The target was a type II toxin-antitoxin system RelE/ParE family toxin from a Chloroflexia bacterium.

Target sequence: MMSNIEFRVSPRAEQDLAAIRNYTRKTWGTGQEDAYALVIRNAFGRIQAFPEIGRRVSEQRPTVHELVLEYPTIVYQYAANTVTILRIVNPRRRRKH

Starting nanobody, numbered sequentially along the chain: QVQLQESGGGLVQAGGSLRLSCTTSGLRSIRYTLSWFRQAPGEEREFVGAINWLLGTTDYADSVKGRFTISRDNAKNTFYLQMNSLKTEDTAVYYCAALGFLGGYRVEDVKYWGQGTQVTVSS

This is the structural model for those sequences.
């Protein structure tokens, strides 16, 4: 049974995605950039369908989860019928921020 | 004051091509899936295709797959519907529309509508 969960992407997560897409395009070309976009879209869809699929990050922030994929890790908040994507982290291409 | 404005409609012969444009203002396209719908005379509005602005992913109705292509120009806040191999049944008013970021593609899911542009395909 699908719920009508509100789905948002934070400004920081938008920046994370833009950086990853730019790096992927420059390193591997537009084909790989497009394939990666689809991976992200599918992961977002899984979170929207099952908002507690990710593991909790800490006891101090009980609404914050992370979905750990081979590539990437998606950090999100789920509360009040709303999912907000907080970060998109690629552990292999270290982010300074 | 969200506005979506279509252009490029007109009369074209079957087998021909036409490109529609939609320019957006008053919204951040990156937060939306942007889309084309159409309405033939006496019919309900139907989904044609969509692009998620942030992710660049596209989807199309089965009736137009392989013939229609959506693309975007981030610098101009404009996205396009390229229509090739047009058929008389493609005759309709075409609307651009804004959908939720991961929302469905039903008419009731649309948050903002454009005014529509007529496409007429003659045999």
């Amino acid at each position: 049974m699908m719920s009508n969960i509100e789905f948002r992407v934070s400004p920081r997560a938008e920046q994370d995605l833009a950086a990853i897409r730019n790096y992927t395009r420059k390193t591997w070309g537009t084909g790989q950039e497009d394939a990666y976009a689809l991976v992200i879209r599918n992961a977002f869809g899984r979170i929207q369908a099952f908002p507690e699929i990710g593991r909790r990050v800490s006891e101090q922030r009980p609404t914050v989860h992370e979905l750990v994929l081979e590539y990437p890790t998606i950090v999100y908040q789920y509360a009040a019928n709303t999912v907000t994507i907080l970060r998109i982290v690629n552990p292999r291409r270290r982010r300074k921020h | 004051q969200v506005q979506l404005q279509e252009s490029g409609g007109g009369l074209v012969q079957a087998g021909g091509s036409l490109r529609l444009s939609c320019t957006t203002s008053g919204l951040r396209s990156i937060r939306y899936t942007l889309s084309w719908f159409r309405q033939a005379p006496g019919e309900e509005r139907e989904f044609v295709g969509a692009i998620n602005w942030l992710l660049g992913t596209t989807d199309y109705a089965d009736s137009v797959k392989g013939r229609f292509t959506i693309s975007r120009d981030n610098a101009k806040n404009t996205f396009y519907l390229q229509m090739n191999s047009l058929k008389t049944e493609d005759t309709a008013v075409y609307y651009c529309a804004a959908l939720g970021f991961l929302g469905g593609y039903r008419v009731e899911d649309v948050k903002y509508w454009g005014q529509g542009t007529q496409v007429t395909v003659s045999s």

All structures and outcomes below were predicted by computation, and none was measured.

The first variant combined Leu102Gly and Glu108Ser in the binder's CDR3. Leu102 had rested against target Phe7, Phe44 and Gln48, while Glu108 had no lasting contact. The variant ranked lower than the starting design and could not be placed reliably on the target. Removing a hydrophobic side chain from an aromatic patch was a plausible cause, although the substitutions were not separated.

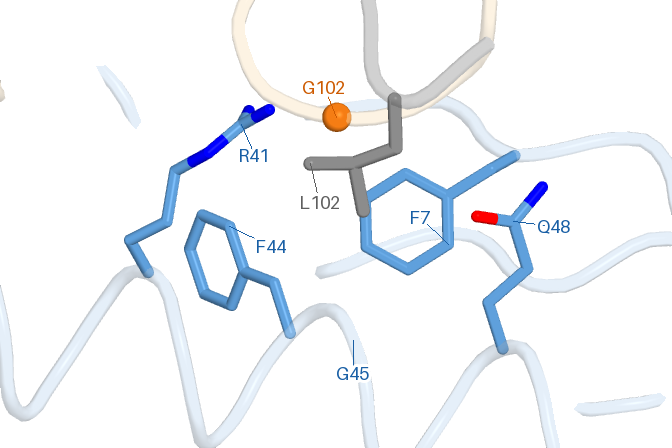
Leu102Gly, with the old side chain in gray, the new residue in orange, and target Phe7, Arg41, Phe44, Gly45 and Gln48 in blue. The close-ups each come from a single predicted structure, whose polar contacts are dashed; the discussion ignores those that don't recur across predictions.

Ile30Lys, Leu54Asp, Thr57Asp and Leu102Trp were next made together in the starting design. On the target, Ile30 had touched Glu14, Leu54 had met Leu17, Thr57 had lain against Ala37, Leu38 and Arg41, and Leu102 had covered the aromatic patch. The set was predicted to be deleterious. No dependable binding mode emerged, possibly because charges had replaced side chains used for packing.

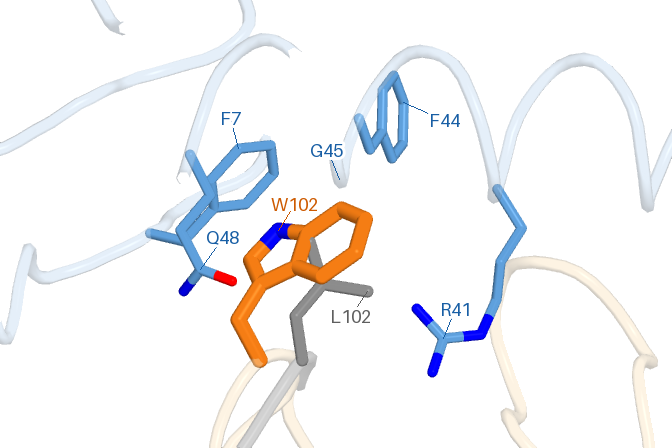
Leu102Trp near target Phe7, Phe44 and Gln48, with the variant overlaid on the earlier design's pose.

Ile30Asn changed only the CDR1 residue that lay against target Glu14. This variant ranked far higher and became the parent sequence. Asn30 formed a hydrogen bond to that glutamate, suggesting that an amide suited the carboxylate better than a hydrocarbon had.

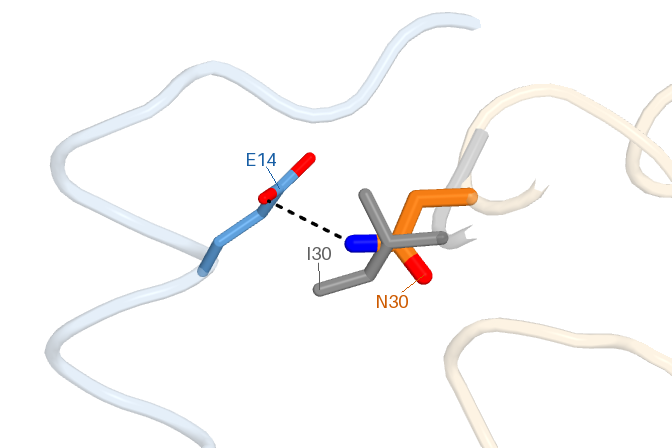
Ile30Asn beside target Glu14.

In CDR2, Thr57Trp replaced the threonine touching target Ala37, Leu38 and Arg41. The substitution was computed to be unfavorable and was not kept. Of those partners, the tryptophan retained only Arg41. Binder Asn30 and Arg31 gained packing against target Glu14 and Pro11, respectively, and the backbone hydrogen bond to target Arg21 passed from binder Leu55 to Trp53. Reduced coverage of the helix around target Ala37 may have outweighed the gains.

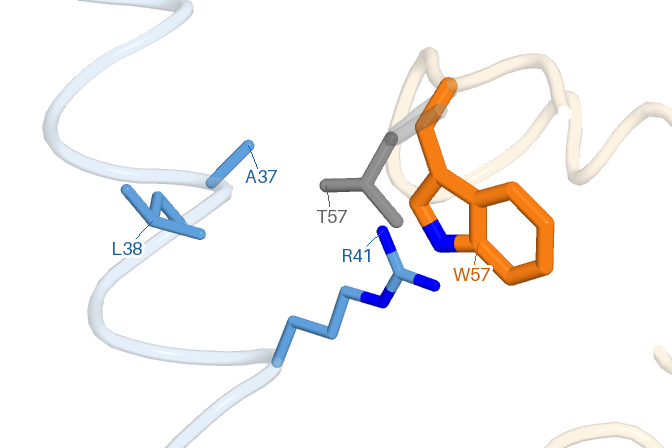
Thr57Trp with target Ala37, Leu38 and Arg41.

The next variant paired Gly56Leu with Thr57Trp. Gly56 had only grazed target Arg21, and Thr57 had contacted target Ala37, Leu38 and Arg41. The pair was superior by the score and entered the parent sequence. In a shifted pose, Leu56 lay across target Arg21, Glu33 and Ala37, with Trp57 against target Arg41. Binder Arg28 gained a salt bridge to target Glu14, and binder Arg72 no longer sat near the like charge of target Arg21, though some contacts of binder Leu54 and Leu55 were lost. Since Thr57Trp alone had ranked lower, the leucine made the difference, probably by filling space that glycine left empty.

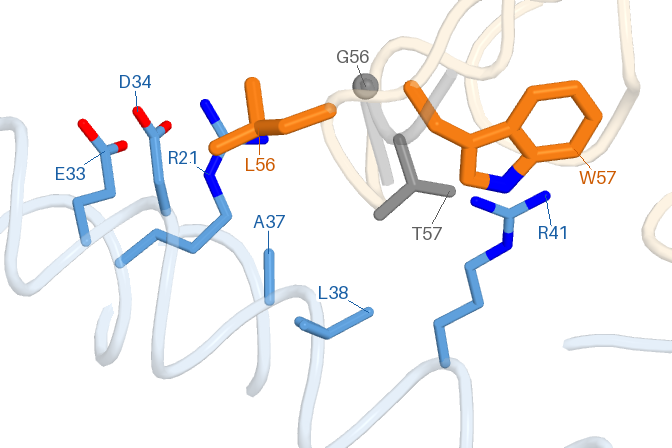
Gly56Leu and Thr57Trp among target Arg21, Glu33, Ala37 and Arg41.

Arg28Thr, Thr58Glu, Leu102Met and Asp109Thr followed as a group. Arg28 had formed the salt bridge to target Glu14, and Leu102 had touched target Phe7, Phe44 and Gln48; Thr58 and Asp109 had no persistent partners. The group was predicted to be beneficial, and all four substitutions were carried forward. Met102 kept both phenylalanine contacts and the backbone hydrogen bond to target Gln48, Thr28 only brushed target Glu14, and the other two remained unengaged. These contacts did not explain the improvement.

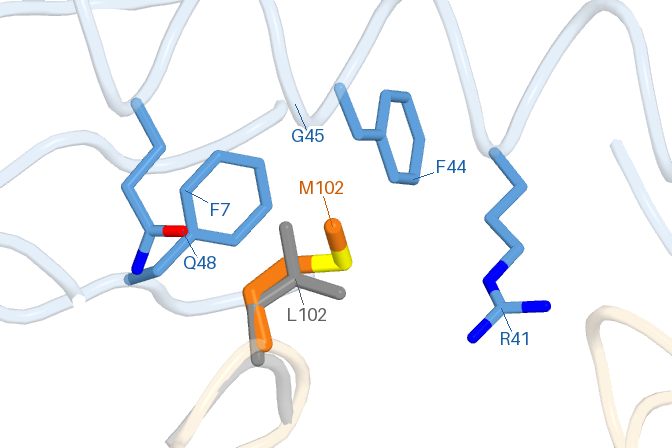
Leu102Met with target Phe7, Phe44 and Gln48.

Leu56Trp enlarged the side chain spanning target Arg21, Glu33 and Ala37. It ranked far lower than the new parent sequence. The tryptophan reached the same residues and added a hydrogen bond to the backbone of target Glu33. However, binder Leu54 lost its backbone hydrogen bond to target Arg21, and binder Leu55 traded target Arg41 for Leu17. The larger ring appeared to fit at the expense of its neighbors.

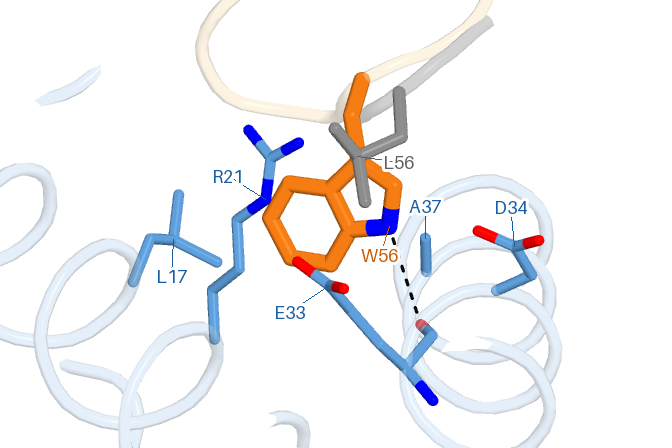
Leu56Trp amid target Leu17, Arg21, Glu33 and Ala37.

Trp57Thr restored the original residue where tryptophan had leaned on target Arg41. The reversion was expected to hurt considerably. Threonine still touched that arginine, but binder Leu55 lost contact with target Ile40. The value of Trp57 thus seemed to depend on context: unfavorable beside Gly56, it may have helped seat the loop once Leu56 was present.

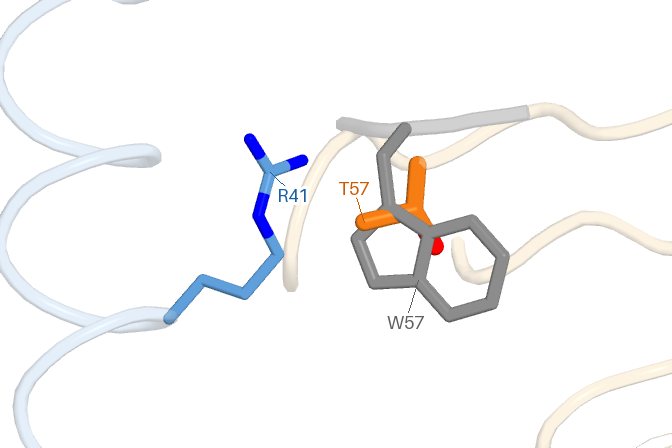
Trp57Thr next to target Arg41.

Thr28Tyr and Leu56His altered one residue in marginal contact with target Glu14 and another lying against target Arg21, Glu33 and Ala37. By the score, the variant was markedly inferior. Tyr28 found no stable partner, while His56 touched and hydrogen-bonded to target Arg21 without retaining the leucine's other contacts. That narrower footprint was a likely cost, though a contribution from Tyr28 could not be excluded.

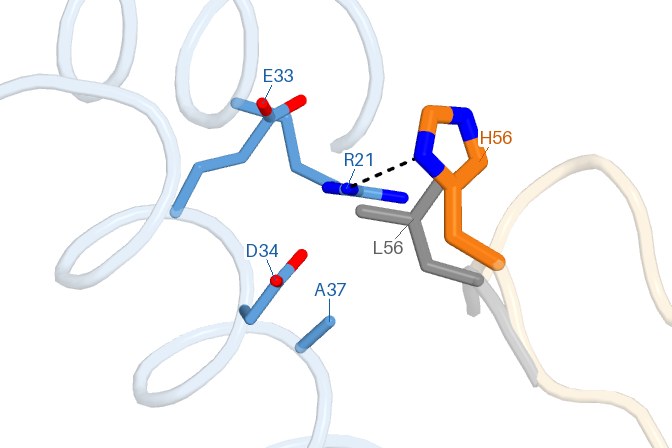
Leu56His with target Arg21, Glu33, Asp34 and Ala37.

Another variant carried Asn30Ser, Arg31Tyr, Leu55Val and Phe101Tyr. Asn30 had hydrogen-bonded to target Glu14, and Arg31 had formed a salt bridge with it while touching target Val9 and Pro11. Leu55 had met target Ile40, Arg41 and Phe44, and Phe101 had met target Phe7, Val9 and Phe44. The combination was computed to be strongly unfavorable. Its placement was uncertain, and with contact residues changed in all three loops, no single substitution could be blamed.

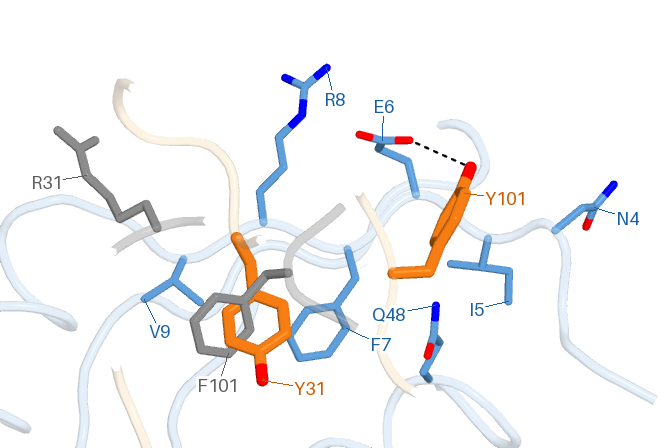
Arg31Tyr and Phe101Tyr with target Asn4 through Val9 and Gln48.

Trp53Phe exchanged aromatic residues at a CDR2 position whose backbone hydrogen-bonded to target Arg21. It was predicted to be neutral, and the parent sequence kept Trp53. Phenylalanine preserved the bond, as seemed reasonable for an interaction made through the main chain.

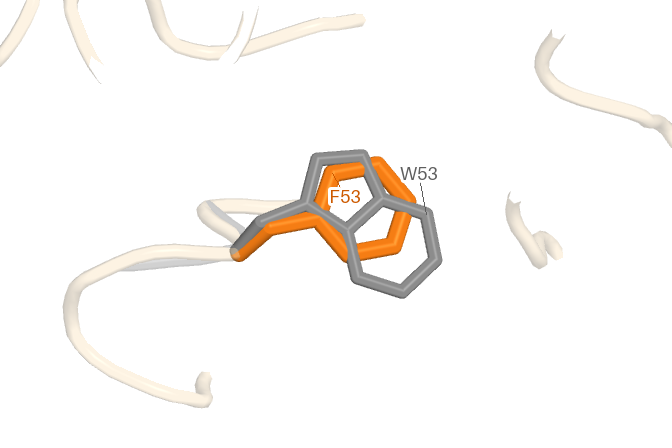
Trp53Phe, with no target residue near enough to be drawn.

Arg31Phe, Leu54Phe, Trp57Gln and Met102Phe were introduced together. Arg31 had engaged target Val9, Pro11 and Glu14, and Leu54 had contacted target Glu14, Leu17 and Arg21. Trp57 had rested on target Arg41, and Met102 on target Phe7 and Phe44. The variant ranked much lower, and prediction yielded no trustworthy complex. Crowding by the new rings and loss of the Arg31 salt bridge were both possible reasons.

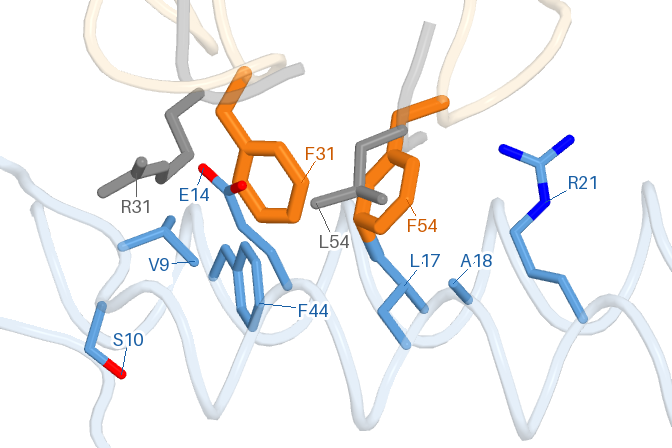
Leu54Phe and Arg31Phe near target Val9, Glu14, Leu17 and Arg21.

Leu54Arg and Trp57Phe replaced the leucine lying against target Glu14 and Leu17 and the tryptophan against target Arg41. Together they were predicted to be highly deleterious. The binder had no well-defined position. Arginine may have been poorly suited to a site flanked by the target's hydrophobic Leu17 and positive Arg21, but the smaller ring at binder position 57 could also have mattered.

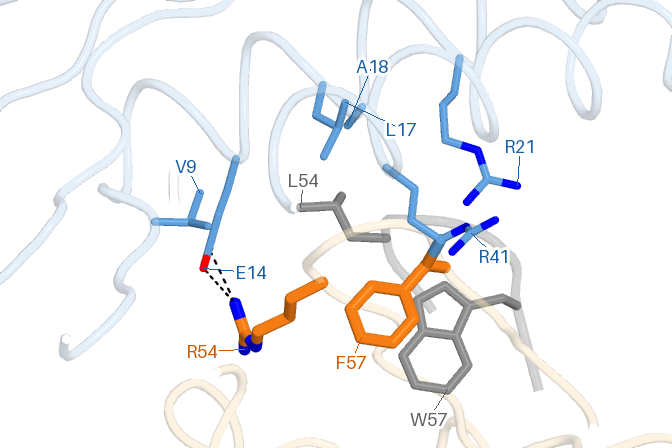
Leu54Arg and Trp57Phe with target Glu14, Leu17, Arg21 and Arg41.

Met102Phe was then examined alone. The methionine had nestled against target Phe7 and Phe44, with its backbone hydrogen-bonded to target Gln48. The substitution was expected to hurt greatly, and no reliable pose was obtained. Because leucine and methionine had both been accommodated, this patch probably needed an adaptable aliphatic chain and had little room for a rigid ring.

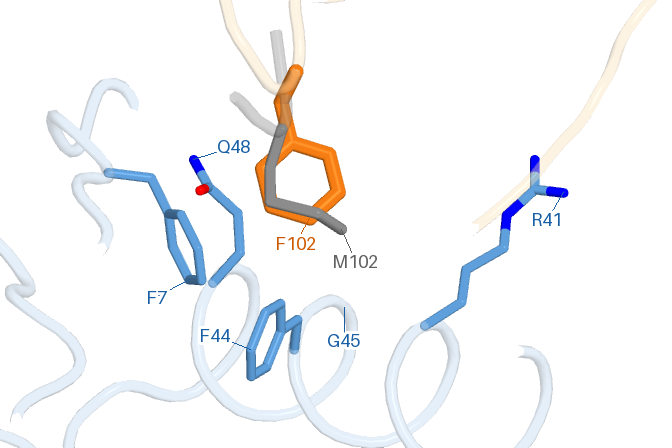
Met102Phe beside target Phe7, Phe44 and Gln48.

Leu54Arg was also combined with Leu56Asp. Leu54 had touched target Glu14 and Leu17 and bonded through its backbone to target Arg21, while Leu56 had covered target Arg21, Glu33 and Ala37. This pair was far inferior by the score. The complex could not be modelled with confidence, suggesting that charges were poor replacements for leucine packing even with oppositely charged target residues nearby.

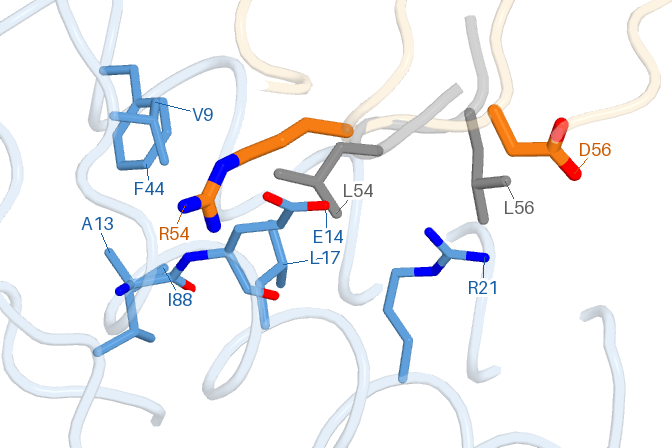
Leu54Arg and Leu56Asp, superimposed on the earlier design's pose, with target Val9, Glu14, Leu17 and Arg21.

Asn30Asp and Leu56Asp changed the hydrogen-bond partner of target Glu14 and the leucine across target Arg21, Glu33 and Ala37. The result was computed to be very unfavorable. Binder Asp56 and Asp59 gained salt bridges to target Arg21 and Arg41, respectively, but Asp56 also lay near target Asp34, and Asp30 near target Glu14. Repulsion between these acids, along with the lost packing, probably outweighed the new ion pairs.

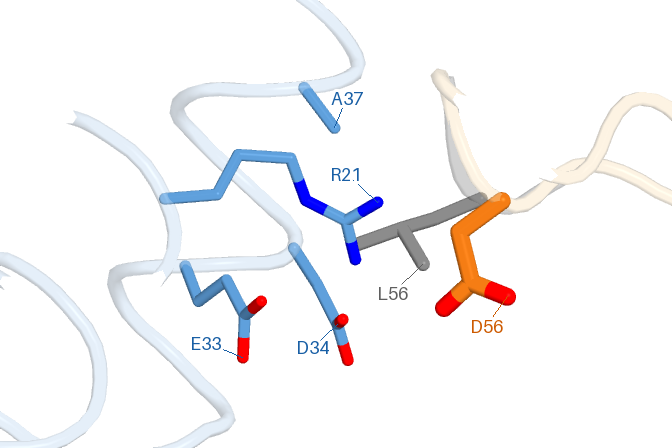
Leu56Asp among target Arg21, Glu33, Asp34 and Ala37.

Arg31Ala, Leu54Ile, Gly104Ser and Arg106Leu made up the next variant. Arg31 had contacted target Val9, Pro11 and Glu14, Leu54 had contacted target Glu14, Leu17 and Arg21, and the two CDR3 residues had no consistent partners. It ranked far below the parent sequence. Ile54 preserved the leucine's interactions, but Ala31 lost the salt bridge and only skimmed the surface. Binder Leu56 also lost target Glu33 and Ala37, while binder Asp59 paired with target Arg41. Truncating Arg31 was a plausible cause, though it was not isolated.

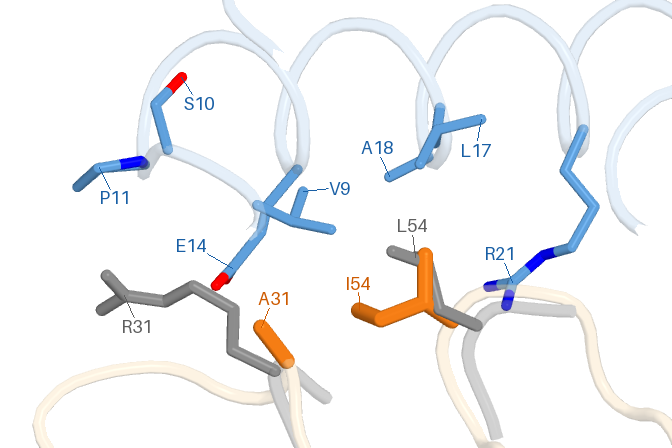
Leu54Ile and Arg31Ala with target Val9, Pro11, Glu14, Leu17 and Arg21.

Leu56Val shortened the residue that reached target Arg21, Glu33 and Ala37. It was predicted to be strongly deleterious. Valine made only glancing contact with target Arg21, although binder Leu55 picked up target Leu17. Hydrophobic character alone seemed insufficient without leucine's reach.

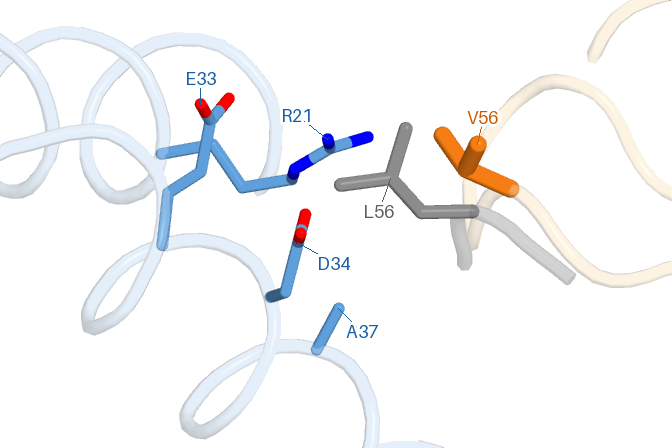
Leu56Val near target Arg21, Glu33, Asp34 and Ala37.

Phe101Tyr added a hydroxyl to the CDR3 ring seated among target Phe7, Val9 and Phe44. The variant ranked far lower and lacked a credible binding mode. The hydroxyl may have been too bulky or too polar for this hydrophobic site.

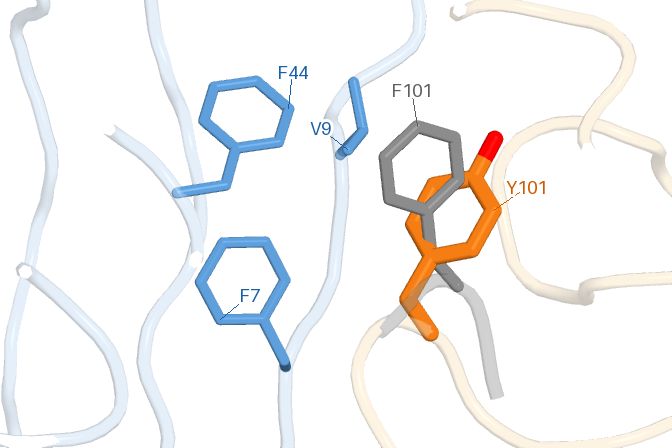
Phe101Tyr with target Phe7, Val9 and Phe44.

The best design overall was the parent sequence carrying Arg28Thr, Ile30Asn, Gly56Leu, Thr57Trp, Thr58Glu, Leu102Met and Asp109Thr. It ranked far higher than the start, and its interface was predicted with confidence.

Final sequence: QVQLQESGGGLVQAGGSLRLSCTTSGLTSNRYTLSWFRQAPGEEREFVGAINWLLLWEDYADSVKGRFTISRDNAKNTFYLQMNSLKTEDTAVYYCAALGFMGGYRVETVKYWGQGTQVTVSS

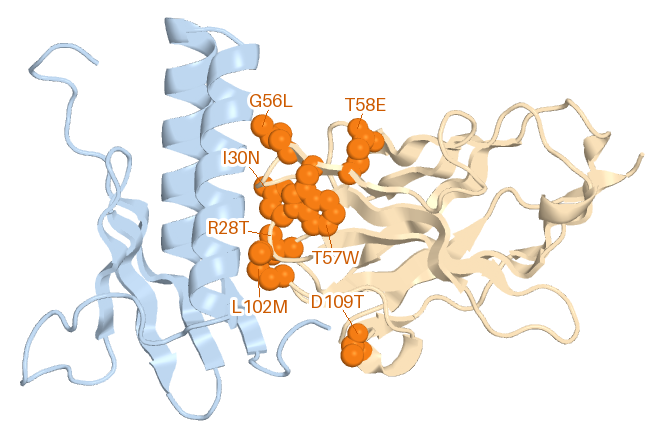
The final complex, with the target in pale blue, the binder in pale orange, and side chains that differ from the start as orange spheres.

The predictions favored a binder with closely fitted hydrophobic side chains in CDR2 and CDR3 and polar partners for target Glu14 in CDR1. The target's Phe7 and Phe44 patch was best served by phenylalanine at binder position 101 and methionine or leucine at 102, with binder Leu55 covering target Ile40, Arg41 and Phe44. Target Glu14 favored a neutral hydrogen-bond donor, asparagine, at position 30 and also paired with binder Arg31. A further modelled salt bridge, from binder Lys111 to target Glu6, was never probed.

In CDR2, the predictions favored leucine at position 56, long enough to span target Arg21, Glu33 and Ala37 without disturbing the loop. Tryptophan at 57, against target Arg41, was favored only alongside that leucine. Binder Leu54 covered target Glu14 and Leu17, and the backbones of positions 53 and 54 held target Arg21, with either tryptophan or phenylalanine acceptable at 53.

The clearest things to avoid were tyrosine at 101, phenylalanine at 102, valine or tryptophan at 56, and threonine at 57 once Leu56 was in place. Charges at 30, 54 or 56 and replacement of Arg31 were also disfavored, though only in combined variants. An added hydrogen bond or salt bridge was not enough to improve predicted binding in variants that gave up CDR2 packing.